Researcher: The target is a RelE/ParE family toxin from a Bacteroidota type II toxin-antitoxin system: MFFKRIDKAILSLEEEPRPIGCIKLKSSSNLYRIRVGAYRIVYLINDTLRSVDLRLVEHRKQAYNRK

The starting antibody Fv is: VH: QVQLVESGGGVVQPGRSLRLSCAASGFTFSENDMHWVRQAPGKGLEWVALIEYDGRYKYYADSVKGRFTISRDNSKNTVYLQVNTLRAEDTALYYCARELFGVFSSSGNTLDYWGQGTLVTVSS VL: QSVLTQPPSVSAAPGQMVTISCSGSSSDLEENGVSWYQHLPGTAPKLLIYDNNRRASGIPDRFSGSKSGTSVTLGITGLQTGDEADYYCGTTEDSSDSPVFGGGTKLTVL

Predicted structure:
Amino acid sequence: MFFKRIDKAILSLEEEPRPIGCIKLKSSSNLYRIRVGAYRIVYLINDTLRSVDLRLVEHRKQAYNRK
Amino acid sequence: QVQLVESGGGVVQPGRSLRLSCAASGFTFSENDMHWVRQAPGKGLEWVALIEYDGRYKYYADSVKGRFTISRDNSKNTVYLQVNTLRAEDTALYYCARELFGVFSSSGNTLDYWGQGTLVTVSS
Amino acid sequence: QSVLTQPPSVSAAPGQMVTISCSGSSSDLEENGVSWYQHLPGTAPKLLIYDNNRRASGIPDRFSGSKSGTSVTLGITGLQTGDEADYYCGTTEDSSDSPVFGGGTKLTVL
């Protein structure tokens, strides 16, 4: 139930892997990040296979607690 | 049509408390994370606190941690800021702001609608 | 403890153009989107630009944003006397996922 917005976002990435608001991370050539509410989602795009691979789902509280 | 109206500011002595309120209308309040941002006289904007859409998680600037408490009542479309142990440096115009709602954003913490603010003056 | 630095003031004549810079740490500015806010005295602050270069609803195209690496700017063309305001950049402090604002730039239209 908590992750309904995340699940919707993940499904949307399969149809549009570079949505408005995505940012390409400079640490990798095909690594991207989006935000859904308080969550950061880092994913890899494979344009040849037309797939996305989720690498990280992190809540703001996790980042906040590390500082 | 989106409106945010802050209230509850006033003139108080150091060490006292106030409860600020922000009444929201024109959108589905329970879907948006909400923020408080303040502006001291002659200074810039300073983020104060945020509360997630469901009220589960709350975050504070270091300058107010332990003294301020953010809360929300989604049945009343209202965000609150309890400001305790007030100091002279807390004197400011306090804004309520809505975080941009959407499936995707690269910015995070984008504040797309703001209220007019409520003034808190802490003086002896 | 992130700091976004803006020039304290800029000025230009009506019809001219200005740019306002915003600088800060590489981890904040390269890894997070930048927003710009206009604050006319006595009014609520207003979102101009988000995600580096996207205009908020109702914002005329004479306002533009750009980010290249850590080089972040707001451009305003066709200056009008009504553009006289304070302008703030904002982003996310990458280490804490918390908002941070620049110190603000006062635009005077002469």

How does it sit?

Modeller: Structures and binding outcomes here are all predictions, with no affinity measurements behind them. Numbering runs sequentially along each chain; H: and L: mark the antibody's heavy and light chains, and unprefixed residues are the target's. H:Asp33, H:Glu99 and L:Asp97 form salt bridges with Arg60, and acidic CDR-L3 also engages Arg33, Arg35 and Arg40. CDR-H2 lies along His59 to Tyr64, while H:Phe104 rests against Ala9, Pro19 and Ile34.

Researcher: What does leucine in place of L:Glu31 do?

Modeller: The glutamate hydrogen-bonds to Arg33 through its backbone. The mutant is predicted to bind more tightly and becomes the incumbent, the design to beat. That bond survives, so the charge seems dispensable; leucine may suit nearby Ile23 and Leu25, though no new contact shows it.

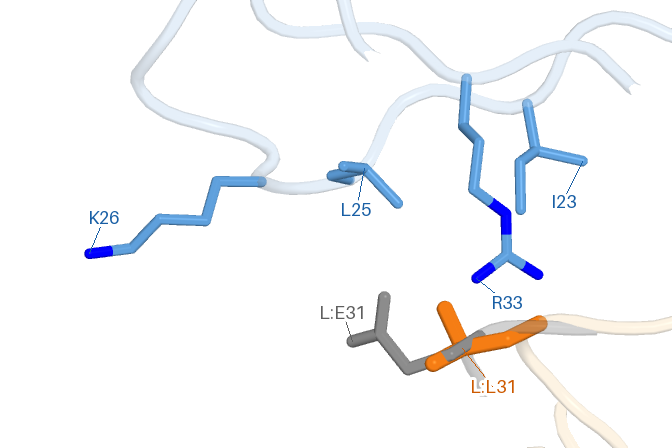
Leucine in place of L:Glu31 near Ile23, Leu25 and Arg33, with the old side chain gray, the new one orange and the target blue. In every panel, a dashed line is a polar contact in that particular model; a bond that most other predictions lack is treated as absent in the text.

Researcher: And asparagine in place of L:Thr92?

Modeller: The threonine only grazes Arg35. This substitution is predicted to be helpful and is kept. Asparagine brushes Arg35 and Arg60, and L:Ser95 gains a backbone hydrogen bond to Arg66, but two heavy-chain links to Arg60 disappear. These mixed changes leave the gain unexplained.

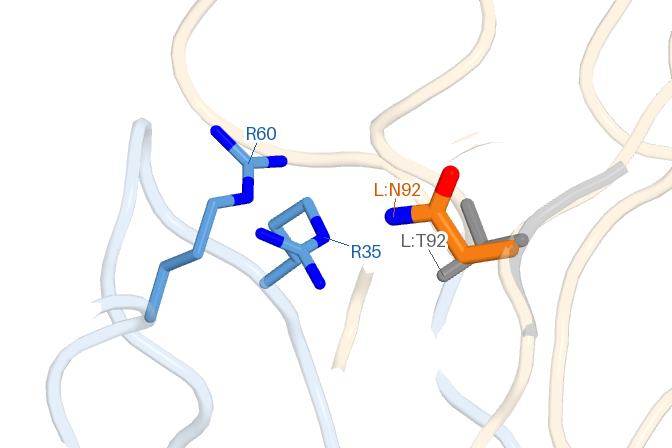
Asparagine in place of L:Thr92, with Arg35 and Arg60.

Researcher: Leucine in place of H:Gly102?

Modeller: The glycine has no lasting target contact. Predicted binding is better, making this the incumbent. Leucine forms a backbone-to-backbone hydrogen bond with Gly37, and H:Phe101 settles against that residue too. Arg60 trades L:Asp97 for H:Glu52 and H:Glu99. Replacing flexible glycine may steady CDR-H3.

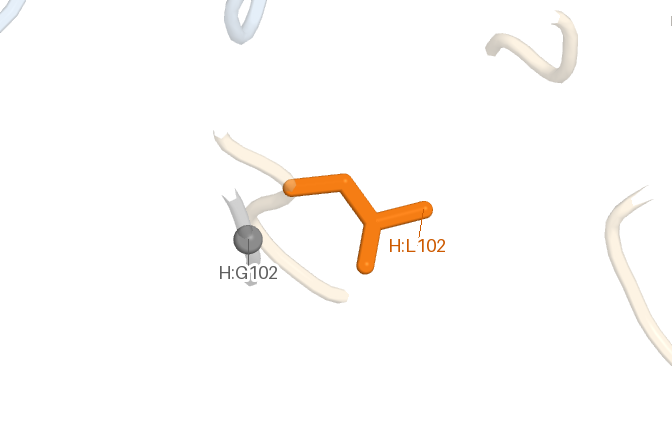
Leucine in place of H:Gly102, with no target residue close enough to draw.

Researcher: What about glutamate in place of H:Leu50?

Modeller: The leucine lies against Arg60. The change is predicted to be very damaging, and no reliable bound arrangement emerges. Arg60 already has acidic partners, so another carboxylate may crowd like charges together while removing a nonpolar support.

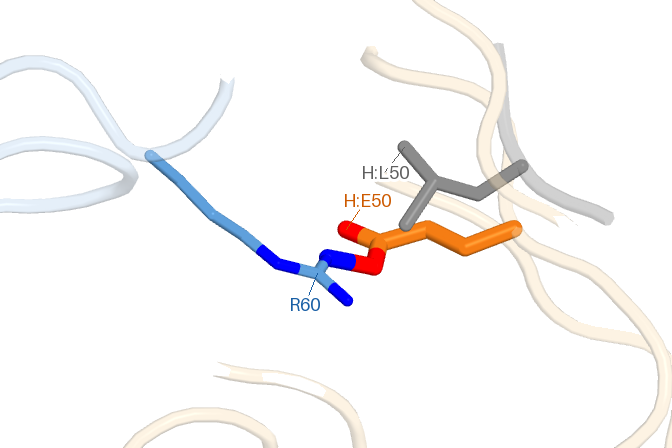
Glutamate in place of H:Leu50, beside Arg60.

Researcher: Leucine in place of H:Tyr57?

Modeller: The ring covers His59 and Lys61. Leucine is predicted to be tolerated, with no real gain, so the incumbent stands. It keeps only the Lys61 contact, which suggests a ring is not essential here.

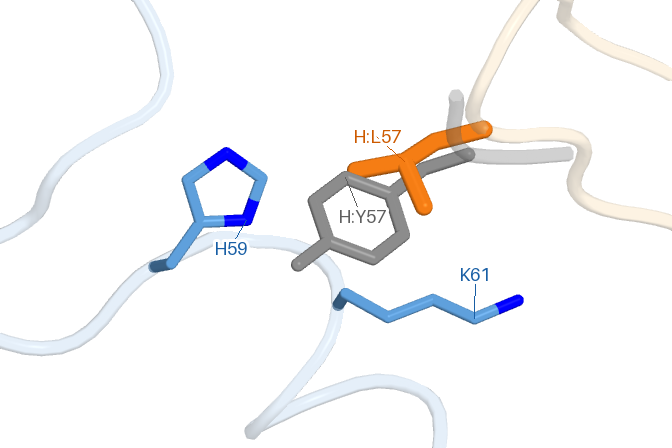
Leucine in place of H:Tyr57, with His59 and Lys61.

Researcher: Aspartate in place of H:Glu52, together with isoleucine in place of L:Leu29?

Modeller: The glutamate hydrogen-bonds to His59 and pairs with Arg60; the leucine makes no consistent target contact. This mutant is predicted to bind better, and both substitutions carry forward. Aspartate keeps the salt bridge without the His59 bond, isoleucine stays off the target, and H:Phe101 gains contact with Phe2. The shorter acid may fit better, but neither substitution can be credited alone.

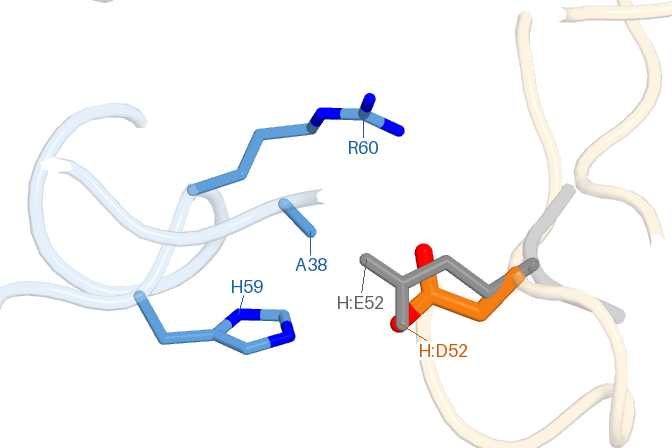
Aspartate in place of H:Glu52, with Ala38, His59 and Arg60.

Researcher: How does histidine in place of H:Tyr59 fare?

Modeller: The tyrosine nestles against Arg60, Lys61 and Tyr64 and hydrogen-bonds to the Lys61 backbone. The mutant is predicted to bind more weakly, so tyrosine stays. Histidine still touches Lys61 and Tyr64 but loses Arg60 and the hydrogen bond, probably for lack of reach.

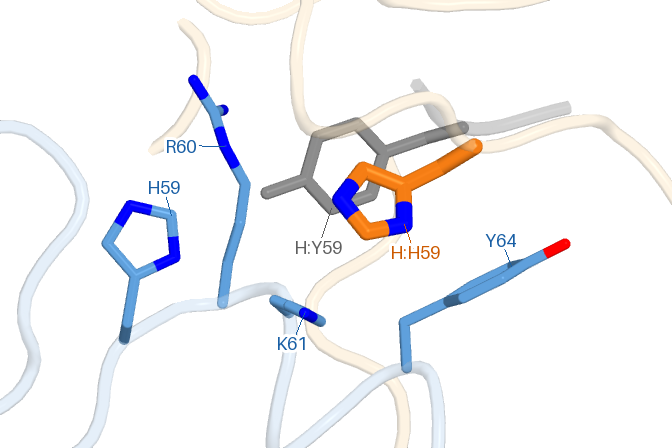
Histidine in place of H:Tyr59, with Arg60, Lys61 and Tyr64.

Researcher: Tryptophan in place of L:Arg54?

Modeller: The arginine leans on Ile20. This is predicted to be harmful and is dropped. Tryptophan also touches Ile20, adding no new partner, while the distant salt bridge from L:Asp97 to Arg40 is lost. The bulky ring may shift the fit.

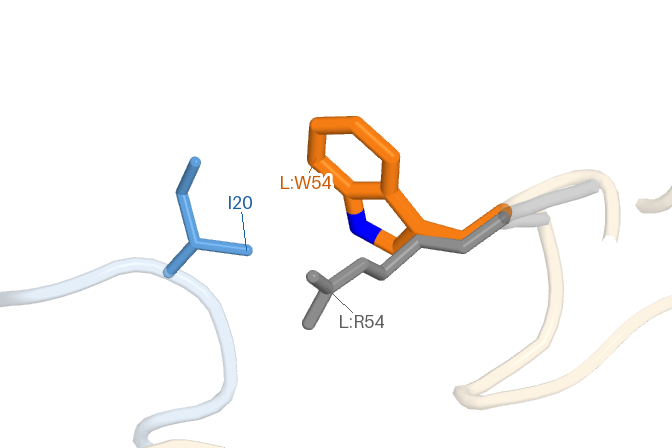
Tryptophan in place of L:Arg54, beside Ile20.

Researcher: Alanine in place of H:Ser107?

Modeller: The serine only skims Arg35. Predicted binding is far worse than the incumbent's. Alanine skims Arg35 too, so local contacts do not explain the drop. Perhaps the hydroxyl helps shape CDR-H3.

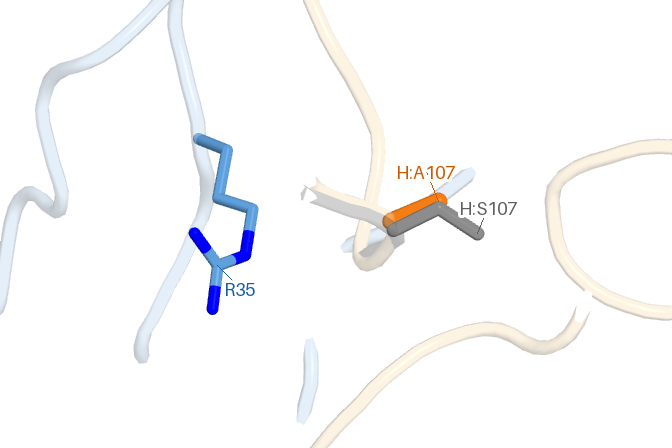
Alanine in place of H:Ser107, near Arg35.

Researcher: Tyrosine in place of both H:Asp33 and H:Phe101?

Modeller: The aspartate forms a salt bridge with Arg60, and the phenylalanine contacts Phe2, Arg5 and Gly37. The pair is predicted to be severely damaging and is discarded. H:Tyr33 merely rests on Arg60, displacing, it seems, H:Leu50 and H:Tyr59, while H:Tyr101 retains only Gly37. Lost charge pairing, lost packing or both could be responsible.

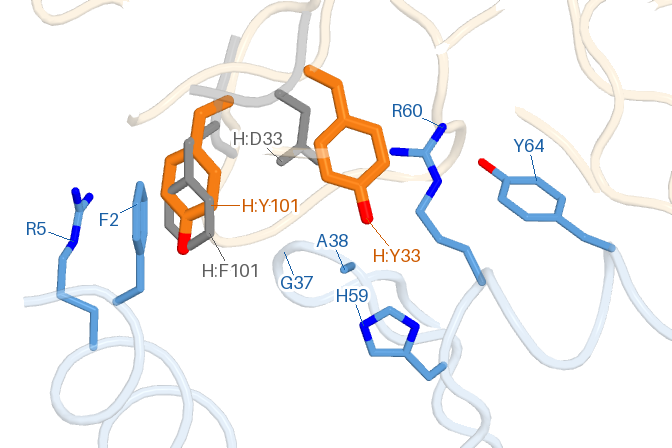
Tyrosines in place of H:Asp33 and H:Phe101, with Phe2, Arg5, Gly37 and Arg60.

Researcher: Phenylalanine in place of L:Leu31, plus alanine in place of L:Ser95?

Modeller: Their backbones hydrogen-bond to Arg33 and Arg66, respectively. The mutant is predicted to bind much more weakly, so neither is kept. Phenylalanine preserves its bond and reaches Leu25, but alanine only brushes Ala63 and Arg66. The lost Arg66 bond or the ring's bulk may be the cost; the two cannot be separated.

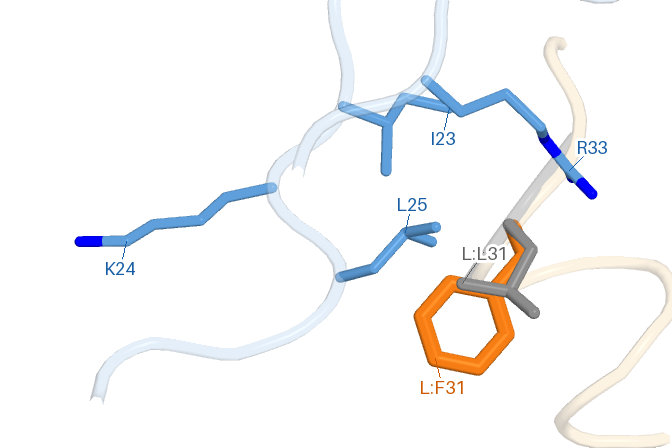
Phenylalanine in place of L:Leu31, with Ile23, Leu25 and Arg33.

Researcher: Arginine in place of H:Ser106?

Modeller: The serine sits against Gly21 and Ile23, its backbone bonded to Arg35. Arginine is predicted to be harmless but no better, leaving the incumbent unchanged. It keeps Gly21 and hydrogen-bonds to the Cys22 backbone, perhaps offsetting the lost Ile23 and Arg35 contacts.

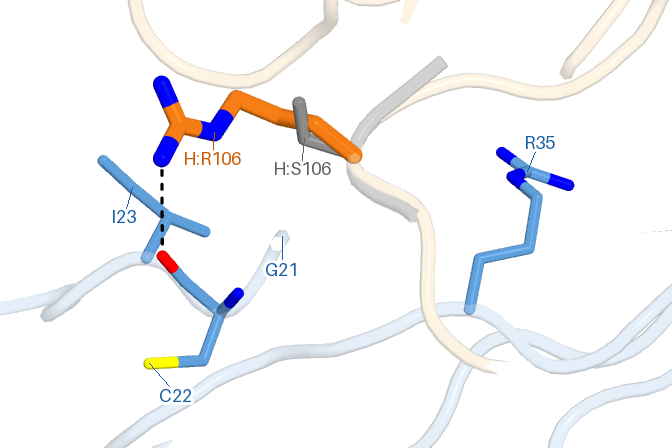
Arginine in place of H:Ser106, with Gly21, Cys22, Ile23 and Arg35.

Researcher: Arginine in place of H:Tyr59?

Modeller: That again replaces the ring spanning Arg60, Lys61 and Tyr64. It is predicted to bind far worse, and tyrosine remains. Arginine touches Tyr64 and hydrogen-bonds to Asn65 but abandons Arg60 and Lys61, whose positive charges may repel it.

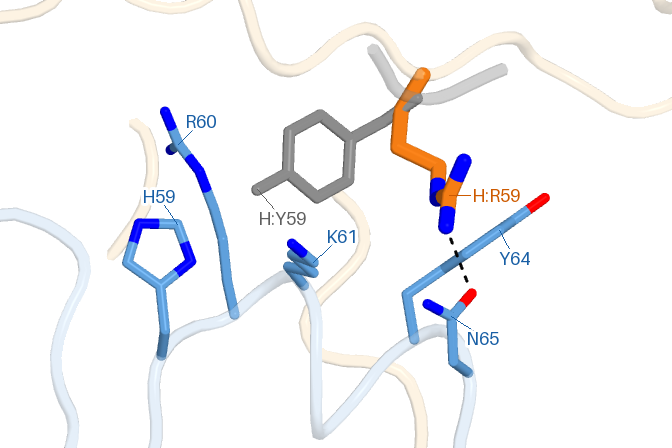
Arginine in place of H:Tyr59, with Arg60, Lys61, Tyr64 and Asn65.

Researcher: And alanine in place of H:Tyr59?

Modeller: The same packing and Lys61 hydrogen bond are involved. Alanine is predicted to be harmful, though less so than arginine, and is not kept. Only the Tyr64 contact remains. All three replacements lose the Arg60 packing and that bond, suggesting that tyrosine's ring and hydroxyl both matter.

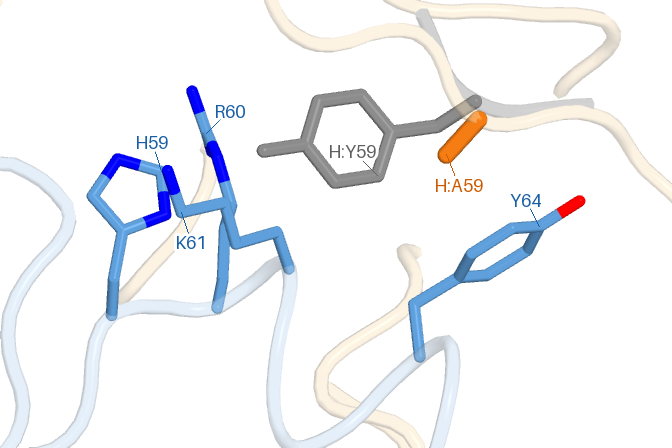
Alanine in place of H:Tyr59, with Arg60, Lys61 and Tyr64.

Researcher: Aspartate in place of H:Ser106?

Modeller: The serine still meets Gly21, Ile23 and Arg35. Predicted binding is much weaker, with no dependable bound structure to interpret. Since arginine is tolerated, size is an unlikely cause; a carboxylate may sit poorly near backbone carbonyls, despite the neighbouring arginines.

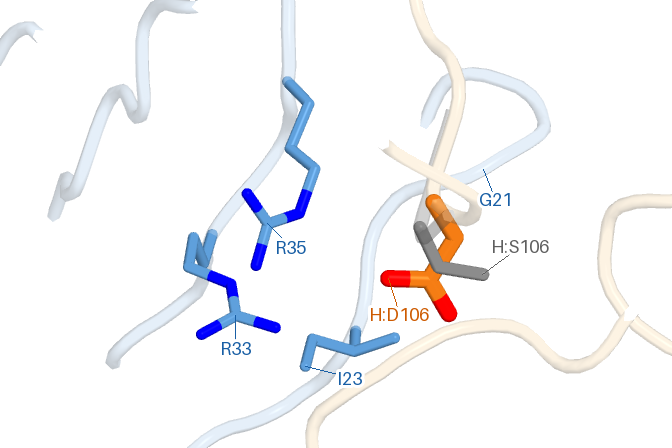
Aspartate in place of H:Ser106, with Gly21, Ile23, Arg33 and Arg35.

Researcher: Which design is best overall?

Modeller: The one carrying L:Ile29, L:Leu31, L:Asn92, H:Asp52 and H:Leu102. It is predicted to bind far better than the start, with moderate confidence in its interface. Its sequence is: VH: QVQLVESGGGVVQPGRSLRLSCAASGFTFSENDMHWVRQAPGKGLEWVALIDYDGRYKYYADSVKGRFTISRDNSKNTVYLQVNTLRAEDTALYYCARELFLVFSSSGNTLDYWGQGTLVTVSS VL: QSVLTQPPSVSAAPGQMVTISCSGSSSDIELNGVSWYQHLPGTAPKLLIYDNNRRASGIPDRFSGSKSGTSVTLGITGLQTGDEADYYCGTNEDSSDSPVFGGGTKLTVL

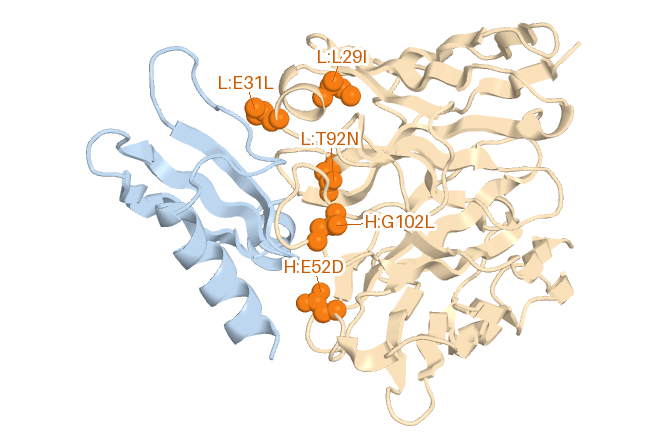
The final complex, target pale blue and antibody pale orange, with substituted side chains as orange spheres.

Researcher: What does this target want from a binder?

Modeller: The predictions favor acids at H:33, H:52 and H:99 around Arg60, with leucine at H:50, and aspartates at L:94 and L:97 for Arg33, Arg35 and Arg40. They favor tyrosine at H:59, leucine at H:102 and L:31, serine at H:107 and arginine at L:54. Phenylalanines at H:101 and H:104 supply nonpolar packing, while H:57 accepts leucine and H:106 arginine. They disfavor acids at H:50 or H:106, tryptophan at L:54 and both double substitutions that add aromatic bulk. Even on this basic surface, negative charge appears to suit only particular positions.